Target, a DUF1330 domain-containing protein from Flavobacteriaceae: MIYLTVLLYVKKGKEKVFVEYENAVLPILKEHNGVLIHRLRPLEENYIGTSTEEQPYEIHLISFASDQHFKAYLQDSKRASFDALKNESLRLSYIYKGEKL

Starting binder, a nanobody (VHH) numbered sequentially along its chain: QVQLQESGGGLVQAGGSLRLSCAASGNISNIFSMGWYRQAPGKERELVAGIFSSGVINYADSVKGRFTISRDNAKNTVYLQMNSLKPEDTAVYYCAVIQLDEEDDDDQDWYWGQGTQVTVSS

Structure prediction before any mutation:
């Protein structure tokens, strides 16, 4: 079992297109034994701390049964159908793979 | 629950043009995307072009600049204008509709037309 934390930064004014992208690709996780464990949208008033760093628009915690399942998800040909939504809306993402302690 | 009717295929010489149309009927509320896929003999079905409810358009790299997708929302009809056709564009072209479940945004349904043959001779 592998665990991924994804930080997602959206282009200003493209939030609705980003949600459209998510509606298209998140259902594909199930086809590859992927699980969306948490999907968080931090709001400015919900920040705890004094950081000046730009906050991500969304934070996902995702699991896959293995690295192979994650690779298969990334290579799923249906995802190509939605690349324009990603390119229009997503500015930056970070993906951190970790082990559950 | 969605019926798709494609039209406009046929035989054309290289460099020629064709226009495909696809009308959606039945339970057509909440259509997420409409688009075109193609399958050549012995190959996998591949995206050609798609248009989303937001108006965002996706083209396969192989058709950019040659093909144009458009939609008539009043008729629930999508069109594919295919210009500068090449022999490698020869395939069965399928209309596709993706519909989202209003109660479960993790679900989507794909509907396919019967396909229309496009043949480009050299």
């Amino acid at each position: 079992m592998i665990y991924l934390t994804v930080l997602l930064y959206v282009k200003k004014g493209k939030e609705k297109v980003f949600v459209e992208y998510e509606n298209a690709v998140l259902p594909i996780l199930k086809e590859h034994n992927g699980v969306l464990i948490h999907r968080l949208r931090p709001l400015e008033e919900n920040y705890i701390g004094t950081s000046t760093e730009e906050q991500p628009y969304e934070i996902h915690l995702i699991s896959f049964a293995s690295d192979q399942h994650f690779k298969a998800y990334l290579q799923d040909s249906k995802r190509a159908s939605f690349d324009a939504l990603k390119n229009e809306s997503l500015r930056l993402s970070y993906i951190y793979k970790g082990e559950k302690l | 629950q969605v019926q798709l009717q494609e039209s406009g295929g046929g035989l054309v010489q290289a460099g020629g043009s064709l226009r495909l149309s696809c009308a959606a009927s039945g339970n057509i509320s909440n259509i997420f995307s409409m688009g075109w896929y193609r399958q050549a003999p012995g190959k996998e079905r591949e995206l050609v072009a798609g248009i989303f409810s937001s108006g965002v358009i996706n083209y396969a790299d192989s058709v950019k600049g040659r093909f144009t997708i458009s939609r008539d929302n009043a008729k629930n009809t999508v069109y594919l204008q295919m210009n500068s056709l090449k022999p490698e564009d020869t395939a069965v072209y399928y209309c596709a509709v993706i519909q989202l479940d209003e109660e479960d945004d993790d679900d989507q349904d794909w509907y396919w037309g019967q396909g229309t043959q496009v043949t480009v001779s050299s």

Every structure and every effect on binding described here came from computation, not experiment.

## Mutant 1: F32L

Swapping in F32L was predicted to make the nanobody a stronger binder than the starting design. In CDR1, Phe32 had rested against the target's Glu20, Ala24 and Phe82. Leu32 kept Glu20 and Ala24 but no longer reached Phe82. The contacts alone did not explain the gain, though a smaller hydrophobic side chain may have fitted more easily against the helix. This mutant became the baseline.

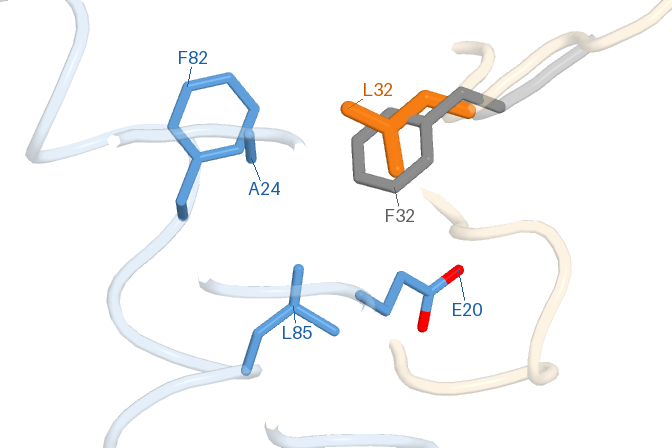
F32L beside target Glu20, Ala24, Phe82 and Leu85, with the old side chain in gray, the new one in orange and target residues in blue. Throughout, dashed lines are the polar contacts of just the one model drawn; some don't hold up in repeat predictions, and the text doesn't count them.

## Mutant 2: N58Q

Introducing N58Q raised the predicted affinity. Asn58, in CDR2, had hydrogen-bonded to the backbone of target Ala80 and Ser81 and touched Ala84. Gln58 bonded to the backbone of Ala80, Asp83 and Ala84 while lying against Ser81, Asp83 and Ala84. Its extra methylene probably let the amide settle further along this helical stretch. The swap joined F32L in the baseline.

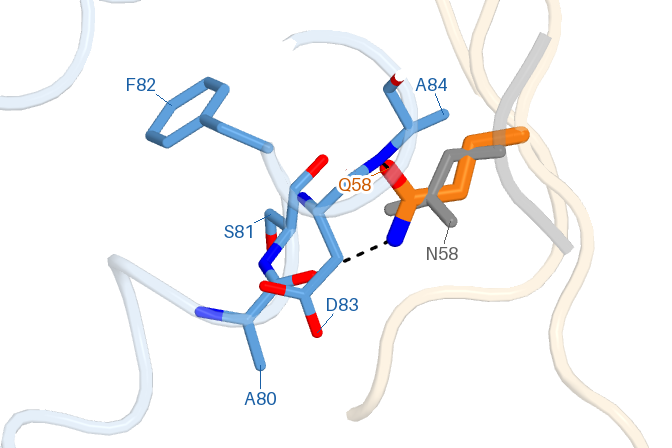
N58Q with the target stretch from Ala80 to Ala84.

## Mutant 3: D106S

Computed affinity following D106S stayed about level with the baseline. Asp106, in CDR3, had only grazed the target's Pro27 and Lys30, and Ser106 did the same. Although a lysine lay nearby, the negative charge at this position apparently contributed little. The swap was not kept.

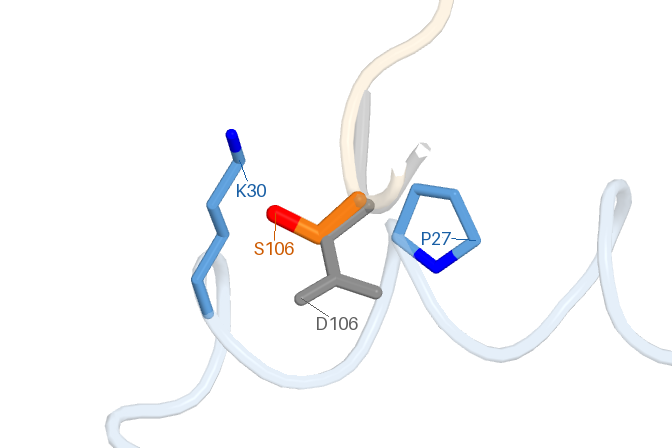
D106S near target Pro27 and Lys30.

## Mutant 4: W110V

With W110V, the nanobody was expected to be a far weaker binder. Trp110, in CDR3, had lain against the target's Lys78 and Phe82, whereas Val110 found no lasting contact. The hydrogen bond from framework Tyr37 to target Ser81 also disappeared, as did the contact between binder Gln58 and target Asp83.

An indole can cover both an aromatic ring and the aliphatic part of a lysine. Valine was probably too short to do so, and its neighbours seemed to loosen as a result. Trp110 stayed.

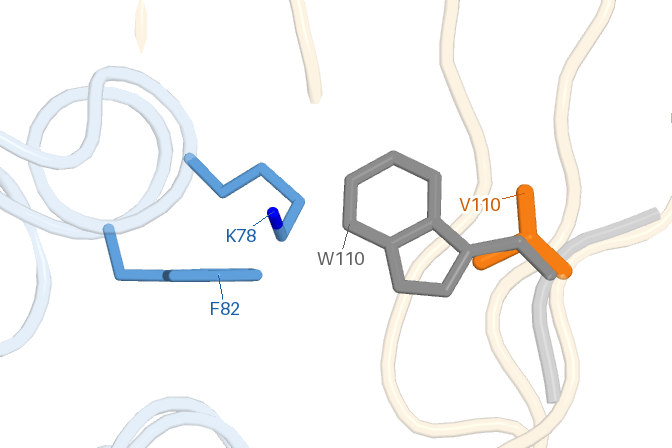
W110V with target Lys78 and Phe82.

## Mutant 5: D107A

Introducing D107A left the predicted affinity essentially unchanged. In the baseline, Asp107 of CDR3 formed a salt bridge with target Lys30, while Ala107 merely brushed Pro27 and Lys30. Exposed salt bridges often yield little because water solvates both partners well, which may have been the case here. The baseline remained as it was.

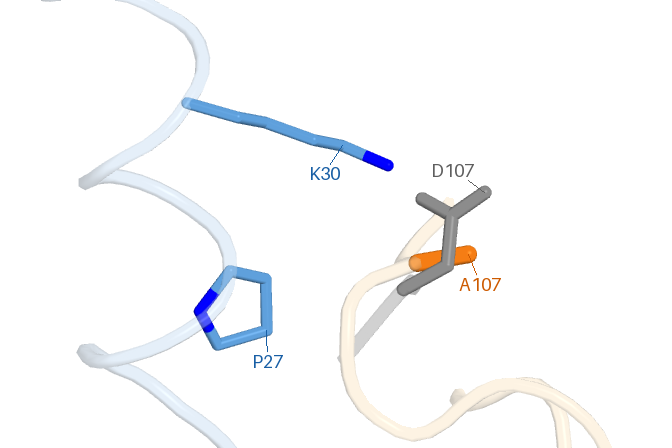
D107A near target Pro27 and Lys30.

## Mutant 6: Q58D

Modelled affinity after Q58D fell far below the baseline. The hydrogen bonds from Gln58 to the backbone of target Ala80, Asp83 and Ala84 were all lost, and Asp58 touched only Ala84. Binder Gln108 also came away from target Pro27. Aspartate is shorter than glutamine and cannot donate hydrogen bonds to backbone carbonyls, and its charge may have been unwelcome near the target's Asp83. The swap was discarded.

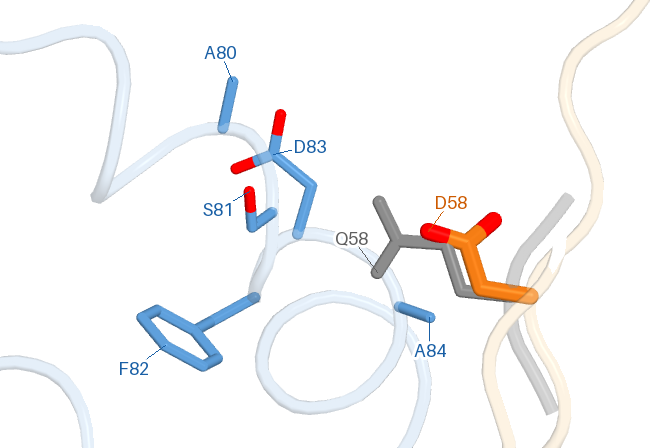
Q58D with target residues Ala80 to Ala84.

## Mutant 7: S53L

Swapping in S53L gave what was predicted to be a weaker binder. Ser53, in CDR2, had hydrogen-bonded to target Glu20 through both its backbone and its hydroxyl. Leu53 retained only the backbone bond. The likely cost was that a purely nonpolar side chain offered the carboxylate nothing in place of the hydroxyl. The baseline kept Ser53.

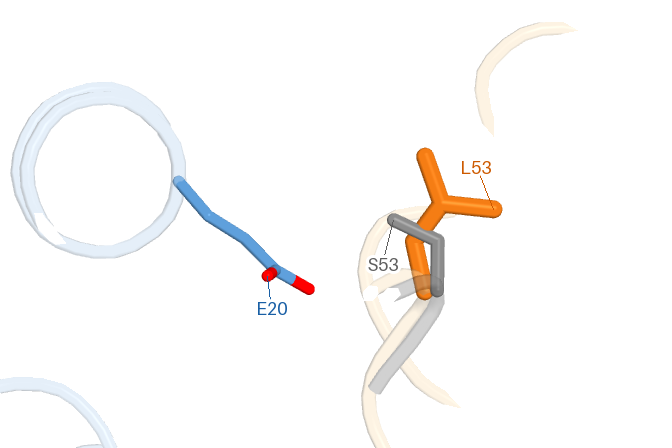
S53L beside target Glu20.

## Mutant 8: S53R+D106S

Introducing S53R+D106S roughly preserved the computed affinity. Like leucine, Arg53 kept the backbone bond to target Glu20 and lost the side-chain one, while Ser106 only skimmed target Pro27. Since D106S alone had been neutral, arginine appeared to be tolerated at position 53. Its positive charge near Glu20 may have offset the missing hydroxyl, although no salt bridge appeared in this model. Neither swap was adopted from this mutant.

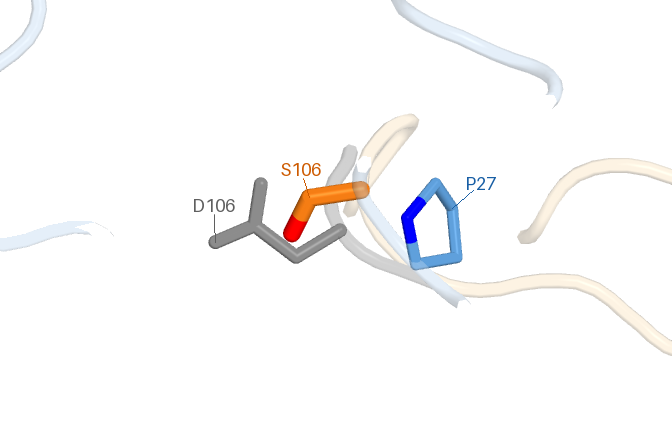
The D106S swap of this pair, near target Pro27.

## Mutant 9: Q58T

Predicted affinity following Q58T dropped sharply relative to the baseline. Thr58 touched target Ala84 but reproduced none of glutamine's hydrogen bonds to the backbone of Ala80, Asp83 and Ala84. Threonine is uncharged, so this result suggested that charge need not have been aspartate's main problem. Reach and an amide group seemed to matter more than polarity alone. Gln58 was retained.

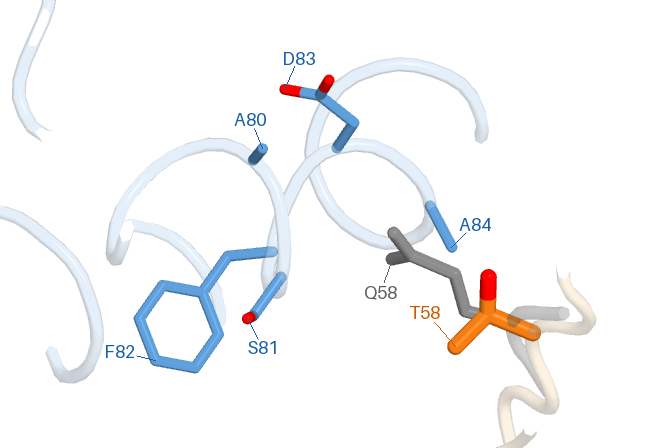
Q58T with target residues Ala80 to Ala84.

## Mutant 10: L32D

The L32D swap was expected to leave the nanobody a weaker binder. Leu32 had sat against target Glu20 and Ala24. Asp32 gave up that packing and placed a negative charge close to Glu20. Binder Phe52 picked up a contact with Glu20, but this apparently did not make up for the probable repulsion and the lost nonpolar surface. Leu32 stayed.

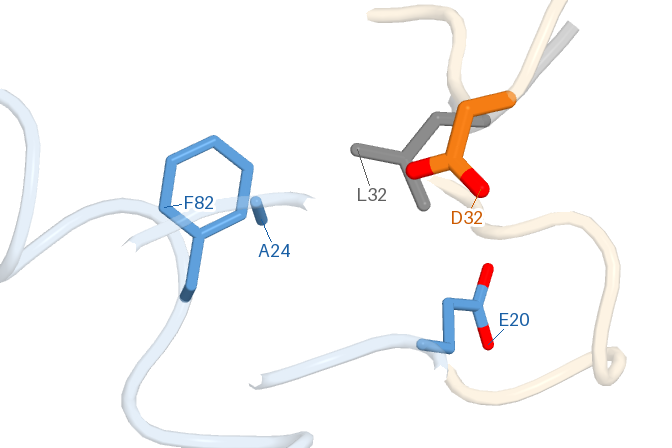
L32D with target Glu20, Ala24 and Phe82.

## Mutant 11: V56R

Introducing V56R greatly lowered the predicted affinity. Val56, in CDR2, had nestled among the target's Val17, Ala84 and Leu85. Arg56 kept Val17 and Leu85, lost Ala84 and formed salt bridges with Glu20 and Glu88, and binder Asp107 gained packing with target Lys30. However, binder Ser53 lost its hydrogen bonds to Glu20, and Leu32 lost touch with that residue too.

The long, charged side chain probably suited this hydrophobic patch poorly and drew Glu20 from its existing partners. New salt bridges were no guarantee of a gain, and the swap was dropped.

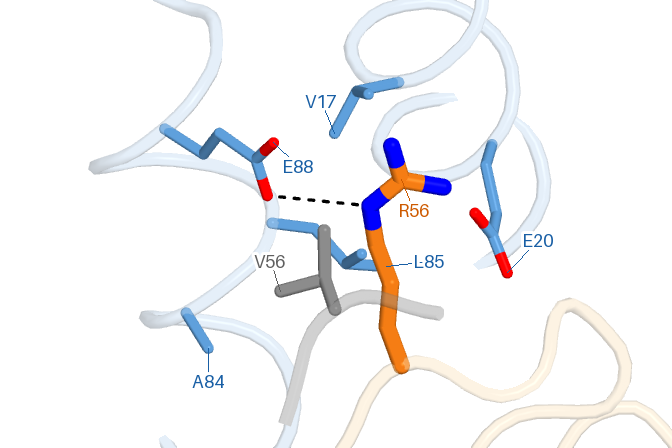
V56R among target Val17, Glu20, Ala84, Leu85 and Glu88.

## Mutant 12: D107R

Computed affinity after D107R held near the baseline. Arg107 lost the aspartate's salt bridge to target Lys30 and made only glancing contact with Pro27 and Lys30. Binder Asp104 formed a bridge to Lys30 instead, so the acidic CDR3 loop seemed able to supply a substitute. Together with D107A, this suggested that position 107 mattered little. The baseline was unchanged.

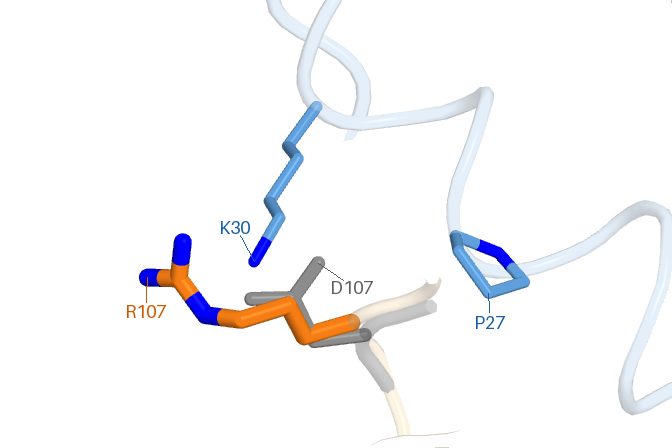
D107R near target Pro27 and Lys30.

## Mutant 13: Q58F+L100K

Swapping in Q58F+L100K was predicted to yield a far weaker binder. In the baseline, Gln58 bonded to the target backbone and Leu100, in CDR3, leaned on target Asn23. The mutant could not be placed reliably on the target, so its contacts could not be read. Phenylalanine lacks the amide, which fitted the earlier losses at position 58, but L100K was never tried alone and the cost could not be divided between them. Both swaps were discarded.

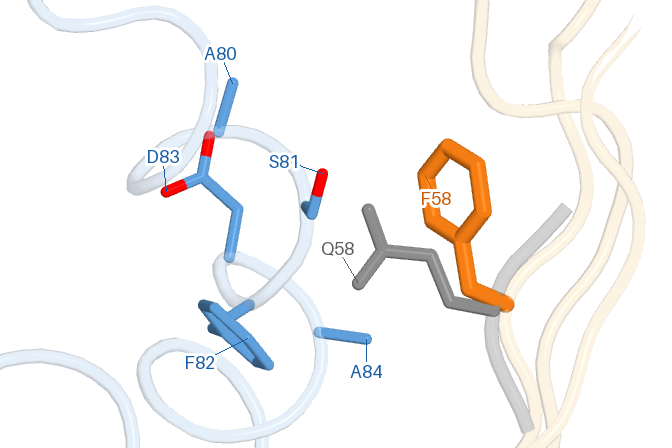
The Q58F swap of this pair, with target residues Ala80 to Ala84.

## Mutant 14: I57W

Introducing I57W reduced the modelled affinity. Ile57, in CDR2, had hardly reached target Ala84, and Trp57 did no more. Neighbouring Gln58 lost its contact with target Ser81. The bulky ring may have disturbed the binder's local structure, but the contacts explained little of the decline. Ile57 stayed.

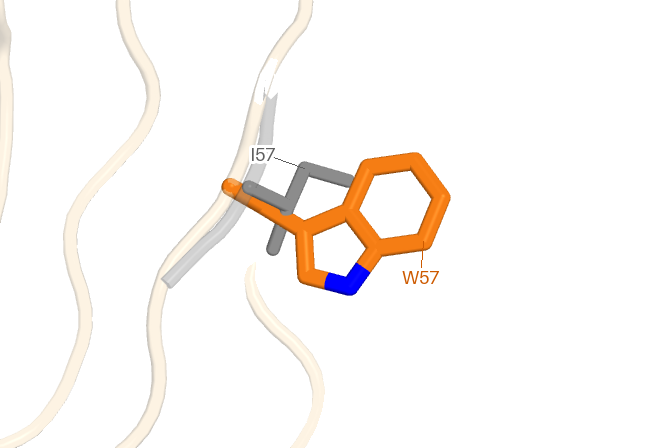
I57W, with no target residue close enough to be drawn.

## Mutant 15: S53R+S54I

Predicted affinity following S53R+S54I rose above the baseline. Both CDR2 serines had hydrogen-bonded to target Glu20 through backbone and side chain. In their place, Arg53 formed a salt bridge with Glu20, and Ile54 lay across Lys16, Val17 and Glu20. Some contacts were lost elsewhere: binder Leu32 with target Glu20, Val56 with Val17, and Gln58 with Ser81.

The pair plausibly gave Glu20 a charged partner while covering nonpolar surface on its helix. S53R had brought no gain alongside D106S, and S54I was never tried alone, so the benefit could have come from isoleucine or from the combination. Both swaps entered the baseline.

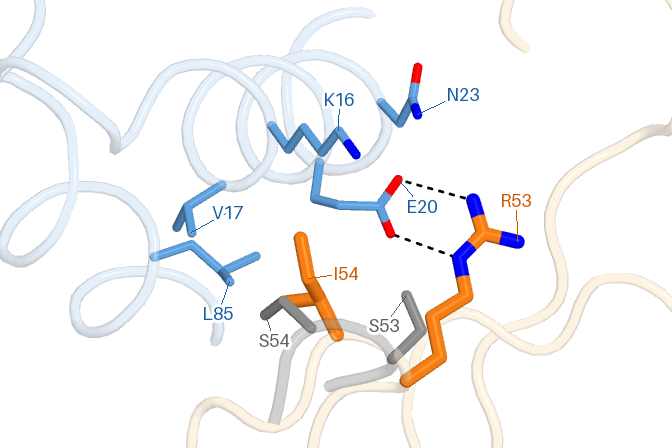
S53R+S54I with target Lys16, Val17, Glu20, Asn23 and Leu85.

## Mutant 16: Q108L

With Q108L, the nanobody was expected to bind about as well as the baseline. Gln108, in CDR3, had hydrogen-bonded to the backbone of target Ala24 and touched Pro27. Leu108 made nonpolar contact with both, and binder Val56 regained target Val17. The added packing may have roughly balanced the lost hydrogen bond. The swap was not carried forward.

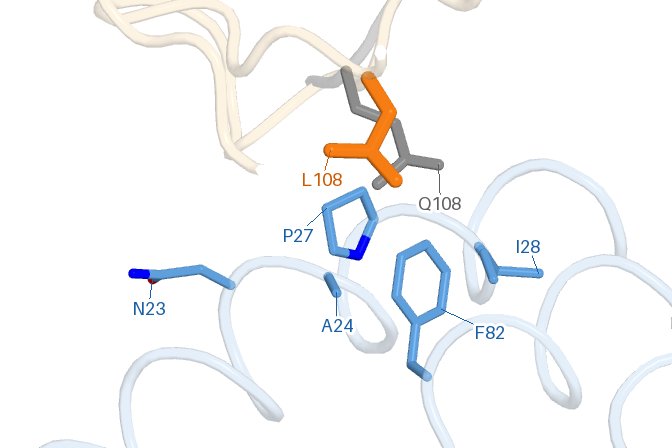
Q108L with target Asn23, Ala24, Pro27, Ile28 and Phe82.

## Final design and the target's preferences

The best design was mutant 15, carrying F32L+S53R+S54I+N58Q. It was predicted to bind far better than the starting nanobody, and its interface was modelled with confidence.

Final sequence: QVQLQESGGGLVQAGGSLRLSCAASGNISNILSMGWYRQAPGKERELVAGIFRIGVIQYADSVKGRFTISRDNAKNTVYLQMNSLKPEDTAVYYCAVIQLDEEDDDDQDWYWGQGTQVTVSS

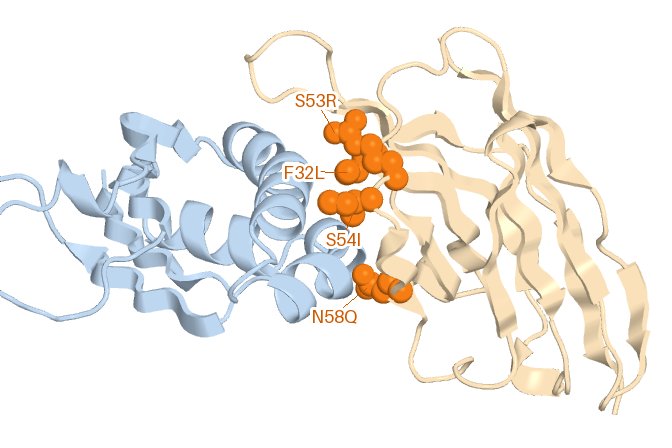
The final complex, with the target in pale blue, the binder in pale orange and the side chains that differ from the start as orange spheres.

The predictions favored a binder that covered two helical stretches of the target, Lys16 to Lys30 and Lys78 to Glu88. On the latter, they favored a long, neutral amide at binder position 58 for the backbone of Ala80, Asp83 and Ala84, a large aromatic at 110 against Lys78 and Phe82, and a compact hydrophobic residue at 56 beside Ala84 and Leu85. Binder Phe52 and Ile98 also covered target Phe82, and Tyr37 bonded to Ser81, although none of these was varied.

On the other stretch, the predictions favored leucine at binder position 32 against Ala24, and Arg53 together with Ile54, pairing with Glu20 and covering Lys16 and Val17. Positions 106 and 107 tolerated the swaps tried, and 108 accepted either glutamine or leucine.

The changes to avoid, by these predictions, were shortening the side chain at 58 or 110, placing an acid at 32 near target Glu20, replacing Ser53 with leucine, forcing arginine into the hydrophobic site at 56, and adding bulk at 57.